An antibody Fv against a LytTR family DNA-binding domain

The surface covered by the antibody was a patch of loops and short stretches of strand, rich in lysine and arginine and bordered by a helix bearing both charges. It belonged to a LytTR family DNA-binding domain-containing protein from Oscillospiraceae. All structures and binding outcomes described here were computed by prediction, not measured.

Target sequence: MPKNNLETKLTAAITDAAKLIELEAGQEYTIQTANHMEKIPYKDIFYIQRDGKNSSIVSSVGTSKVRKSLQRVFDELNAPEFIFIDRGYIVNIVQIMKVSDSIAILKNGDQLPISRSHLQEVKRQINQFWGAHI

Starting antibody: VH: QVQLVQSGSELKKPGASVKVSCKASGYTFKDYDINWVRQAPGQGLEWMGWIDPDTGEQTYAQGFTGRFVFSLDTSVSTAYLQISSLKAEDTAVYYCARAMNNFKEDDDDEGGLDVWGQGTTVTVSS VL: DIQMTQSPSTLSASVGDRVTITCRASQSVIKYLAWYQQKPGKAPKLLIYKASTLQSGVPSRFSGSGSGTEFTLTISSLQPDDFATYYCQQYGGFLWTFGQGTKLEIK

Predicted structure:
């Protein structure tokens, strides 16, 4: 029996258990630089905006910047409540109060444009999440 | 043409300092990070860190947080690597390279090191 | 630091062979992995970024795949120009790291 197969099975089982623990603990986005470390709970995030070389994460505690593309932040978030509404905006669906005239209005009062190319999918995702038409 | 041109080879004694230059042309210097990569003779590539020409922000890999200093002169689109208190183990080829991190309208711009300098050989011997 | 381990360290192959080089990360880098080719005395050349995106000007016989912790570089039909050393490099973590390299030699 190859020893590598046994070690692979054990590693996979440990990895699966760690994922389950992560899912049960609230999700957080981690920002790390040479001089700074910050954790932002997903529930506190309103949206992420493209900001030159940075992505700006707008949350209940303010705006945090990270030197990553918007797509990379999306990949790292890896959670279904975050969706692109424009090539420059990722929104947390949980934070949307309503969609009117291609504008997403958030619980903090911010208003974000929904691009024409994203509108149909955004409405579909919101309807699925809330179980209602908007 | 997008290119990075490095200064010429250096022969130094232990304890000396060296400053390698990396001049960028053919693109907007402040839009892309400059990375430094070391390759000792017969060895693989070692990432040393990066510097942001727009903000001056910099990050160093572990093992490069002491005698190695990145700097810029944005007026001539040039990045520098300074190594102080040179040791024989610093003998290597040093590369500068540009990172794909232009975030304007394409959120897939963040990628690898797409443009490399030709390398600068630093030899440290008694 | 995220450790990158390439296998094999040395690979002997003939022109026309299909060649696969693997790269394993000690923790997930999602898809933020690049492949480079380096010939003796020259700077590395970017082949692949984001695990599978072919850099402009790179022949289509090169391809990349994988995500998370396991990645492969494939050369579908080896050409004489492809004998070189290949490196993977993760840029998914805070600090970036290269694999130790795979030297591809003529059989």
């Amino acid at each position: 029996m190859p020893k590598n197969n046994l070690e692979t099975k054990l590693t996979a089982a440990i990895t699966d258990a760690a994922k389950l623990i992560e899912l049960e603990a609230g999700q957080e986005y981690t920002i790390q630089t040479a001089n700074h470390m910050e954790k932002i709970p997903y529930k506190d995030i309103f949206y992420i905006q493209r900001d030159g070389k940075n992505s700006s994460i707008v949350s209940s505690v303010g705006t945090s910047k990270v030197r990553k593309s918007l797509q990379r932040v999306f990949d790292e978030l890896n959670a279904p409540e975050f969706i692109f509404i424009d090539r420059g905006y990722i929104v947390n669906i949980v934070q949307i109060m309503k969609v009117s005239d291609s504008i997403a209005i958030l619980k903090n009062g911010d208003q974000l444009p929904i691009s024409r190319s994203h509108l149909q999918e955004v409405k579909r995702q919101i309807n699925q999440f809330w179980g209602a038409h908007i | 043409q997008v290119q990075l041109v490095q200064s010429g080879s250096e022969l130094k004694k232990p304890g000396a300092s060296v400053k390698v230059s990396c001049k960028a042309s053919g693109y907007t210097f402040k839009d892309y990070d400059i990375n430094w990569v070391r390759q000792a003779p017969g060895q693989g590539l070692e990432w040393m860190g990066w510097i942001d020409p727009d903000t001056g922000e910099q990050t160093y890999a572990q093992g490069f947080t002491g005698r190695f200093v990145f700097s810029l002169d944005t007026s001539v689109s040039t990045a520098y690597l300074q190594i102080s208190s040179l040791k024989a183990e610093d003998t290597a080829v040093y590369y500068c390279a540009r990172a794909m991190n232009n975030f304007k309208e394409d959120d897939d711009d963040e990628g690898g090191l797409d443009v490399w300098g030709q390398g600068t050989t630093v030899t440290v011997s008694s | 630091d995220i450790q990158m381990t390439q296998s094999p360290s040395t690979l002997s192959a003939s022109v026309g062979d299909r060649v696969t080089i693997t790269c394993r990360a000690s923790q997930s880098v999602i898809k933020y992995l690049a492949w480079y080719q380096q010939k003796p005395g020259k700077a590395p050349k970017l082949l692949i970024y984001k695990a599978s995106t072919l850099q402009s000007g790179v022949p289509s016989r090169f391809s990349g795949s994988g995500s998370g912790t396991e990645f492969t570089l494939t050369i579908s039909s080896l050409q004489p120009d492809d004998f070189a050393t290949y490196y993977c490099q993760q840029y998914g973590g805070f600090l970036w790291t290269f694999g130790q390299g795979t030297k591809l030699e003529i059989k």

Antibody residues are marked VH or VL and numbered sequentially along each chain, and unmarked residues are the target's. At the outset, VH faced R50, K53, R67 to S69 and R87, while VL lay against Q32, T33 and the helical D75 and E76. Both chains met at R72. Each variant was made from, and compared with, the best design so far, called the reference.

What VH D52Y+E105W did to predicted binding, relative to the starting antibody, was improve it. VH Y52 still lay against R67 but gave up the aspartate's salt bridges to K53 and R67, and VH D31 now paired with K53. VH W105 traded a salt bridge to R87 for contact with R50. Aromatic rings sit well against arginine, which may have helped at either site. This variant became the reference.

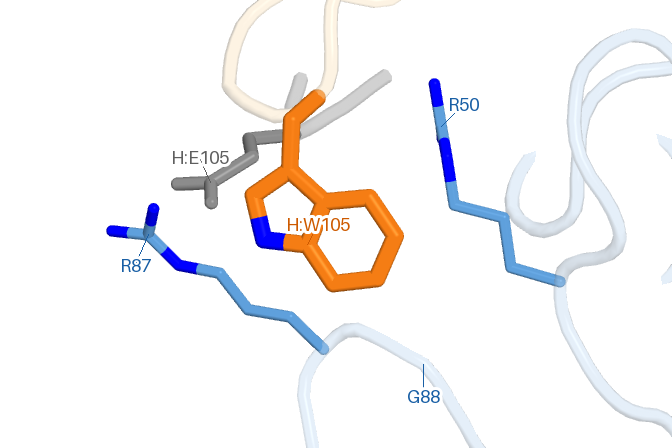
VH E105W is shown near R50 and R87, with the old side chain gray, the new one orange and target residues blue. Each close-up shows one of several predicted models, with close polar atoms joined by dashes; the text follows the consensus of the predictions, so the two can differ.

What VH Y52H+E110Y did, in essence, was reduce predicted binding. VH H52 stayed against R67 and hydrogen-bonded to it. VH E110 had hydrogen-bonded to the side chain and backbone of S69, whereas the tyrosine offered only a backbone bond to R72, and VL G92 lost its own bond to that arginine. Removing a carboxylate suited to the S69 loop was a plausible cost.

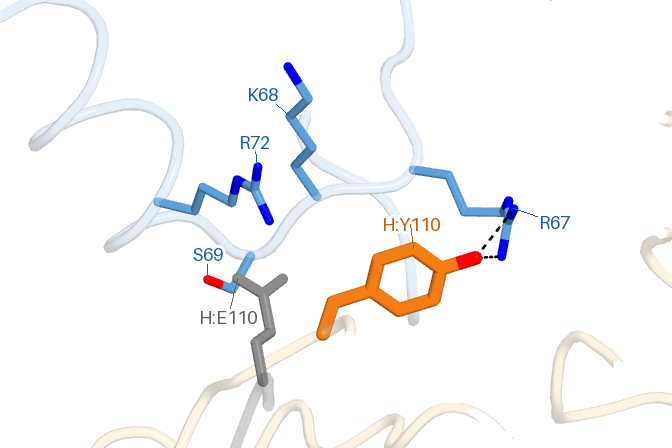
VH E110Y is shown with R67, K68, S69 and R72.

VH D31P + VL Y32I: predicted binding deteriorated sharply against the reference. VH D31 had formed a salt bridge with K53, and VL Y32 had rested on the helix at R72 and hydrogen-bonded to D75. Neither replacement could supply those polar interactions, but the variant could not be placed reliably, so its contacts were unknown.

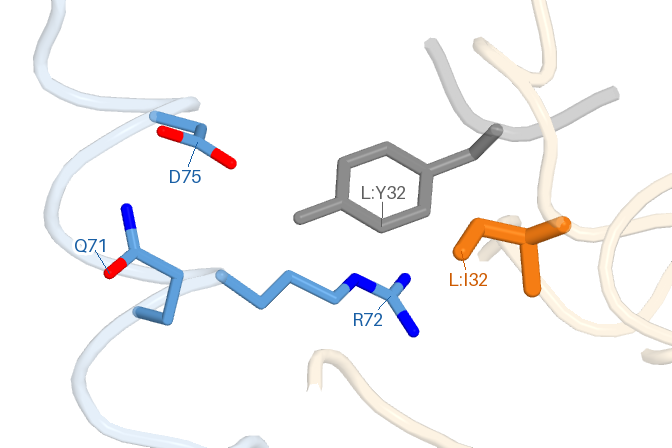
VL Y32I is shown with Q71, R72 and D75.

With VH W105E + VL Y91D, the modelled complex stayed about as stable as before. The glutamate only grazed R50, where the tryptophan had rested, and VL D91 kept the backbone hydrogen bond to R72. Neither aromatic side chain seemed indispensable, and the reference was retained.

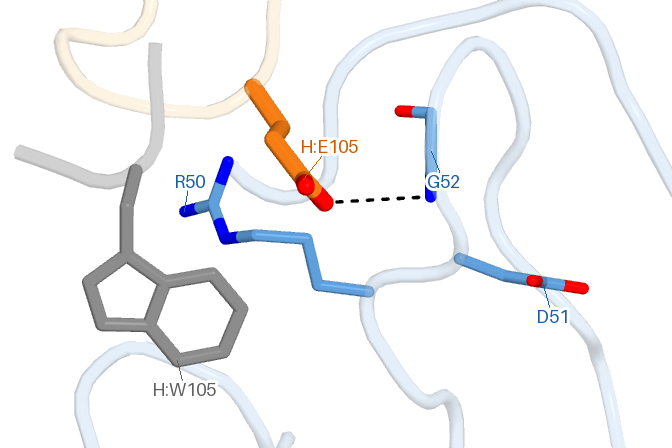
VH W105E is shown near R50, D51 and G52, with the old binder laid onto the new pose.

The VH E57R + VL I30L variant was predicted to bind less strongly than the reference. VH R57 hydrogen-bonded to N35, where the glutamate had merely brushed T33 and A34, and VL L30 covered D75 and E76 as isoleucine had. VH D54 gained a salt bridge to R67 while VH D31 lost its bridge to K53. These exchanges did not clearly explain the decline.

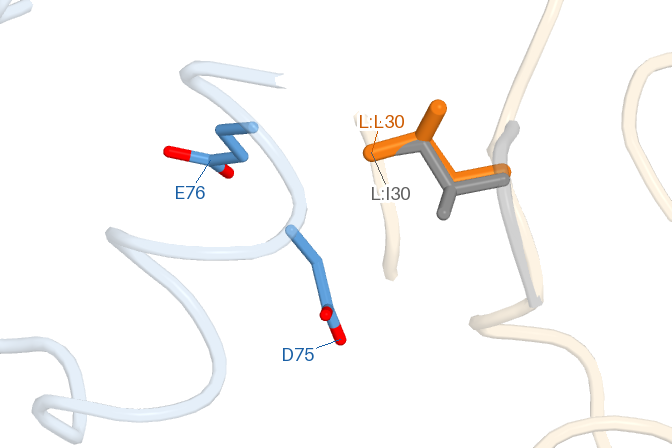
VL I30L is shown with D75 and E76.

The short account of VH F103P + VL G92L: likely much worse binding. VH F103 had lain across K53, K68 and S69, with a backbone hydrogen bond to R50, but proline touched only K53. VL L92 met E76 and lost glycine's backbone bond to R72. The antibody shifted, gaining contacts at Q32 to A34 while VH E110 left S69. Either the lost ring or the added bulk could have unseated it.

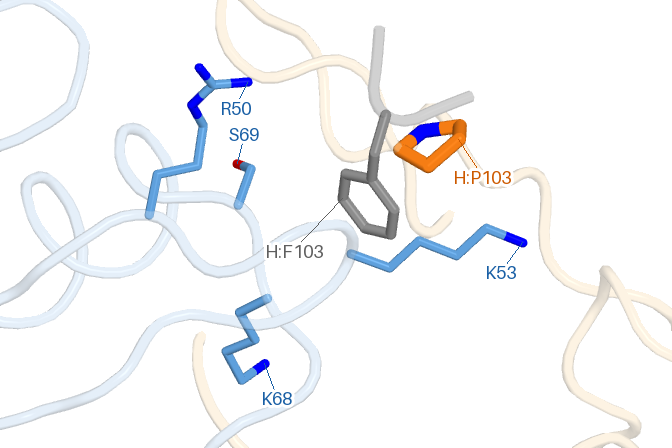
VH F103P is shown with R50, K53, K68 and S69.

What VH D106A + VL F94H did to predicted binding was essentially nothing. VH A106 made a backbone hydrogen bond to R50, where the aspartate had lacked a steady partner. VL H94 preserved ring contact with Q32 and T33 and bonded to the Q32 backbone. The pose moved, however, and VH F103 parted from K53 and K68, so gains and losses may have cancelled. Neither change was kept.

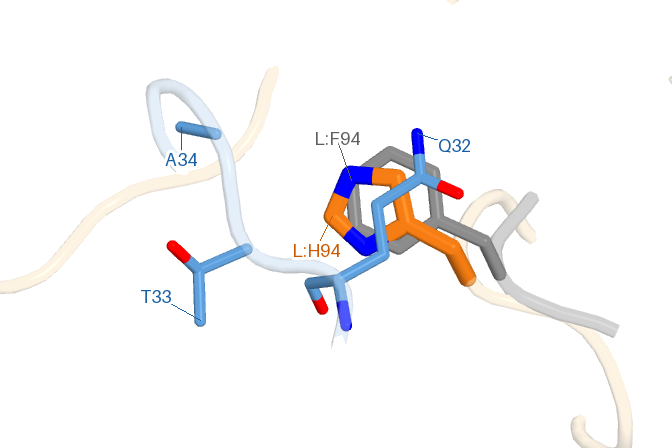
VL F94H is shown with Q32, T33 and A34.

What VH N101L + VL Y32N did was greatly reduce predicted binding. No dependable arrangement of the complex emerged. VH N101 had only skimmed R67, whereas VL Y32 had engaged R72 and D75. Asparagine was probably too short to replace that tyrosine, although the leucine might also have contributed.

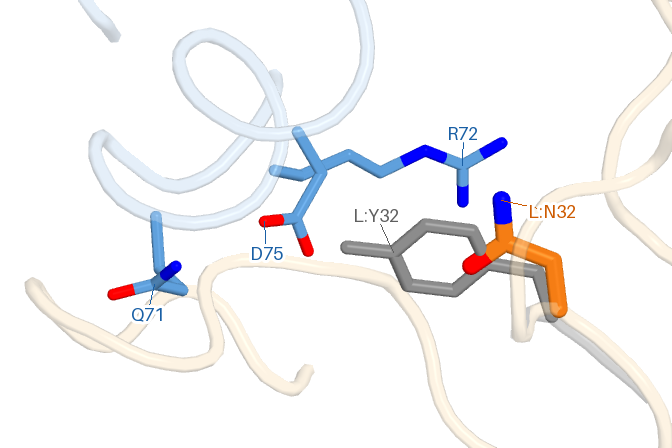
VL Y32N is shown near Q71, R72 and D75, with the variant laid onto the earlier design's pose.

VH F103I + VL Y32F: binding deteriorated in the model. VH I103 retained only the S69 contact of the broader phenylalanine. VL F32 still lay along the helix but lacked the hydroxyl that had bonded to D75, and the VL G92 bond to R72 disappeared. Keeping a ring may explain why this variant suffered less than those carrying VL I32 or VL N32, though the accompanying changes differed.

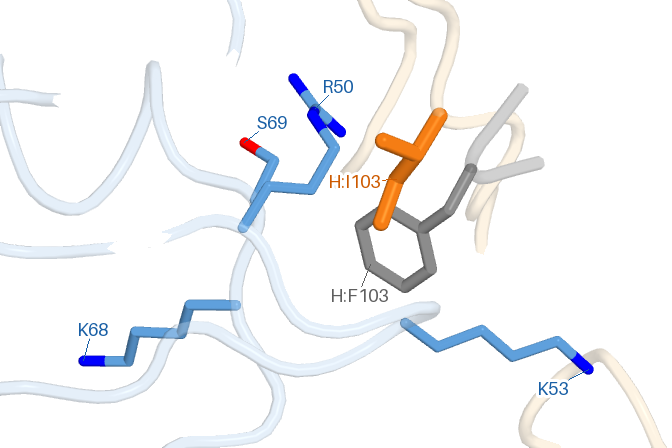
VH F103I is shown with R50, K53, K68 and S69.

Owing to VL I30A+Y91R, the predicted complex weakened greatly. VL I30 had covered D75 and E76, and VL Y91 had bonded through its backbone to R72. Alanine would cover less of the helix, and arginine would bring like charge near R72, but without a reliable placement both explanations remained conjecture.

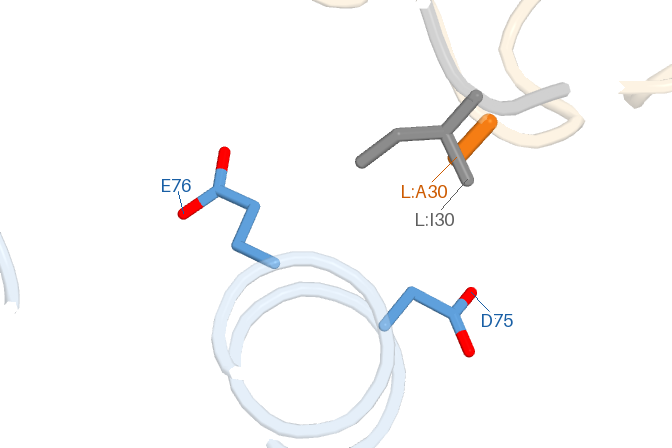
VL I30A is shown with D75 and E76.

The VH Y52D+Q58T variant was expected to bind less strongly than the reference. The restored aspartate recovered its salt bridges to K53 and R67, but VH D31 lost its pairing with K53 and VH E110 no longer pressed against S69. VH T58, like the glutamine, scarcely reached A34. Salt bridges at VH position 52 were apparently no guarantee of a better fit.

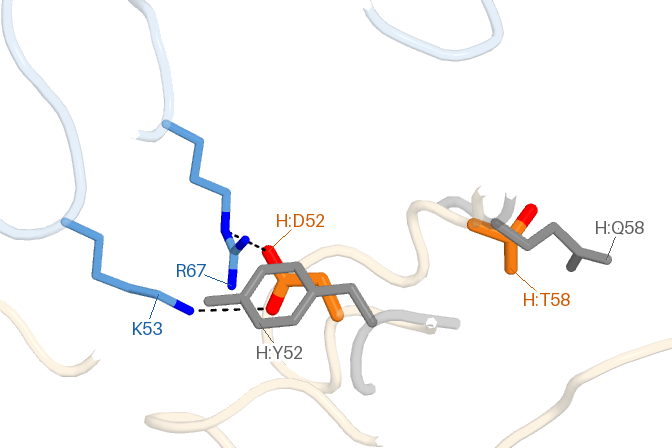
VH Y52D+Q58T is shown with K53 and R67.

In brief, VH W105D + VL G92L likely bound far worse. VH D105 lost the tryptophan's contact with R50 and found no stable substitute. VL L92 again met E76 in place of bonding to R72, while VH E110 left S69 and VL I30 left E76. The recurrence of these losses suggested that leucine crowded the helix, although it was never tested alone.

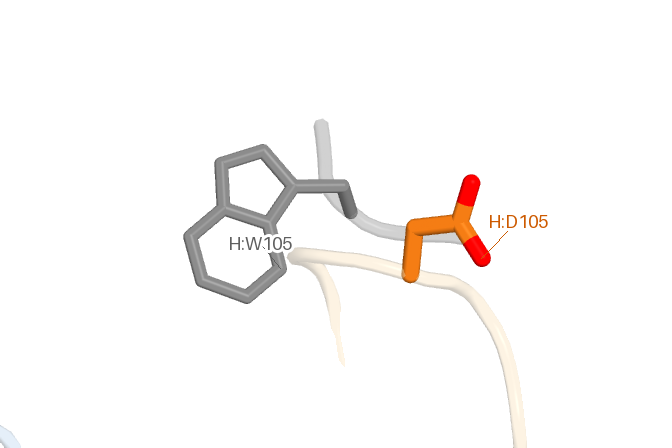
VH W105D is shown with the old binder laid onto the new pose and no target residue close enough to draw.

What VH D108Y+E110D did to predicted binding was next to nothing. VH Y108 relinquished the aspartate's salt bridge to R50 and its contact with S69. VH D110 exchanged the S69 hydrogen bonds for a salt bridge to R72, and VH D54 paired with K53. The new ion pairs may have offset the losses, and the reference stood.

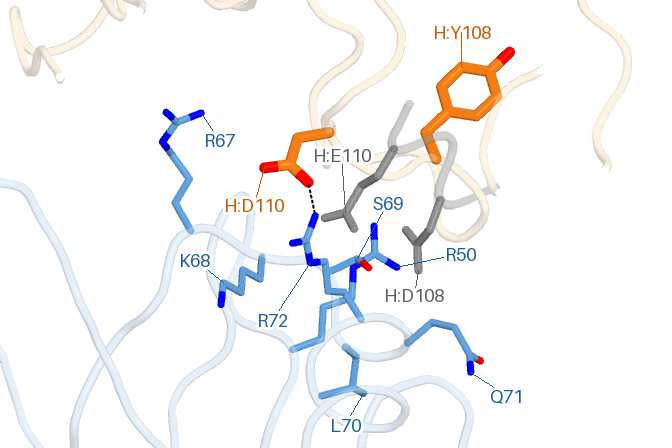
VH D108Y+E110D is shown with R50 and the stretch from R67 to R72.

What VH Y52E+E57L did was boost predicted binding. VH E52 lay along R67 as tyrosine had and added a salt bridge, perhaps helped by a longer reach than aspartate. VH L57 settled against A34 and N35, on a loop the glutamate had hardly reached. VH D54 now bridged to K53 and R67, and VH K30 regained a backbone bond to K53, while VH D31 lost its salt bridge. Charge pairing and nonpolar contact may both have contributed. This variant became the reference.

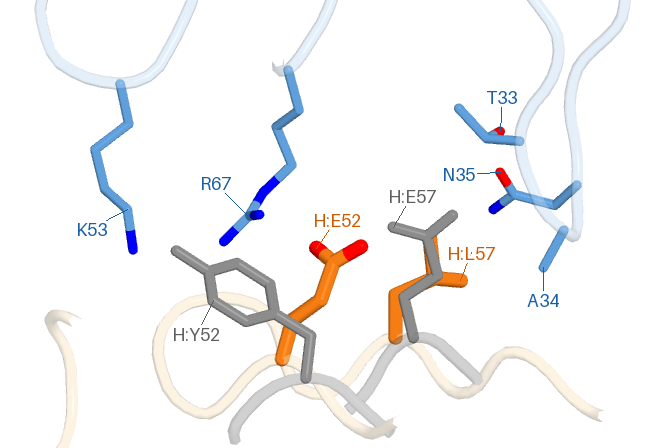
VH Y52E+E57L is shown with T33, A34, N35, K53 and R67.

VL Y91F+F94V: predicted binding fell far below that of the new reference. VL F91 kept the backbone bond to R72, but VL V94 reached only Q32, where phenylalanine had spanned Q32 to A34. VH L57 also drew away from A34, and VH E110 sat less closely against S69. Since VL position 91 had earlier tolerated aspartate, the small valine was the likelier cause.

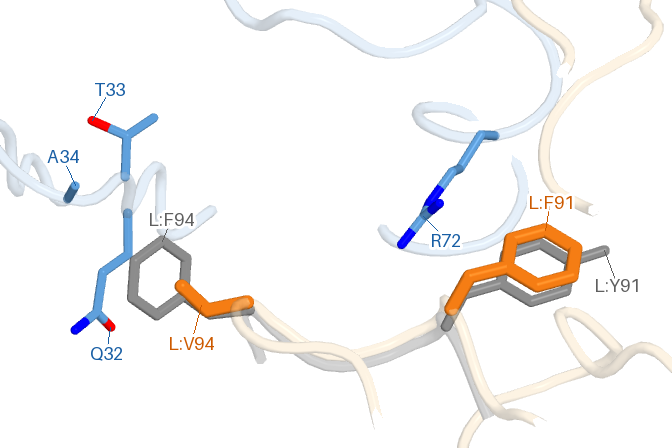
VL Y91F+F94V is shown with Q32, T33, A34 and R72.

The best design overall was the VH Y52E+E57L variant, which differed from the start by VH D52E+E57L+E105W. It was predicted to bind better than the start, and its interface, in which VH W105 rested against R87, was modelled with moderate confidence.

Final antibody: VH: QVQLVQSGSELKKPGASVKVSCKASGYTFKDYDINWVRQAPGQGLEWMGWIEPDTGLQTYAQGFTGRFVFSLDTSVSTAYLQISSLKAEDTAVYYCARAMNNFKWDDDDEGGLDVWGQGTTVTVSS VL: DIQMTQSPSTLSASVGDRVTITCRASQSVIKYLAWYQQKPGKAPKLLIYKASTLQSGVPSRFSGSGSGTEFTLTISSLQPDDFATYYCQQYGGFLWTFGQGTKLEIK

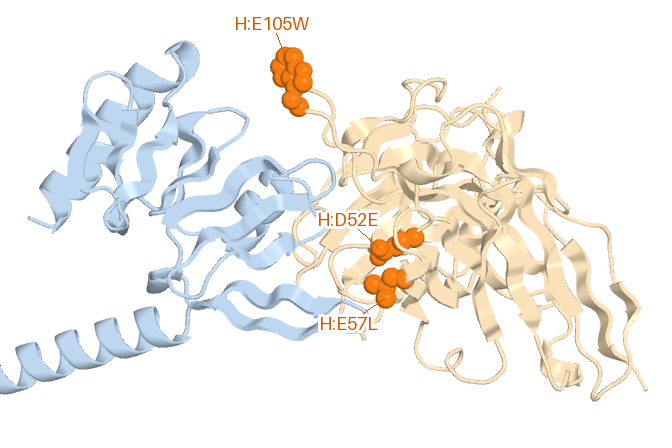
The whole final complex is shown with the target pale blue, the binder pale orange and the side chains that differ from the start as orange spheres.

Because changes came in pairs, the preferences of individual positions remained inferences. Facing K53 and R67, the predictions favored an acidic cluster of VH D33, VH E52 and VH D54, with tyrosine also serviceable at VH position 52. They favored a broad ring at VH F103 across the loops around K53 and S69, and an acid at VH position 110 beside S69 and R72. Over Q32 to N35 they favored leucine at VH position 57 and a ring at VL position 94. Along the helix, the best design kept nonpolar VL I30, basic VL K31, the ring and hydroxyl of VL Y32, and backbone bonds from VL Y91 and VL G92 to R72.

The changes to avoid were those found in the poorest predicted binders, chiefly bulk at VL G92, loss of the ring at VL Y32, VL F94 or VH F103, and shortening VL I30 while placing a positive charge beside R72. New hydrogen bonds or salt bridges alone did not reliably improve predicted binding.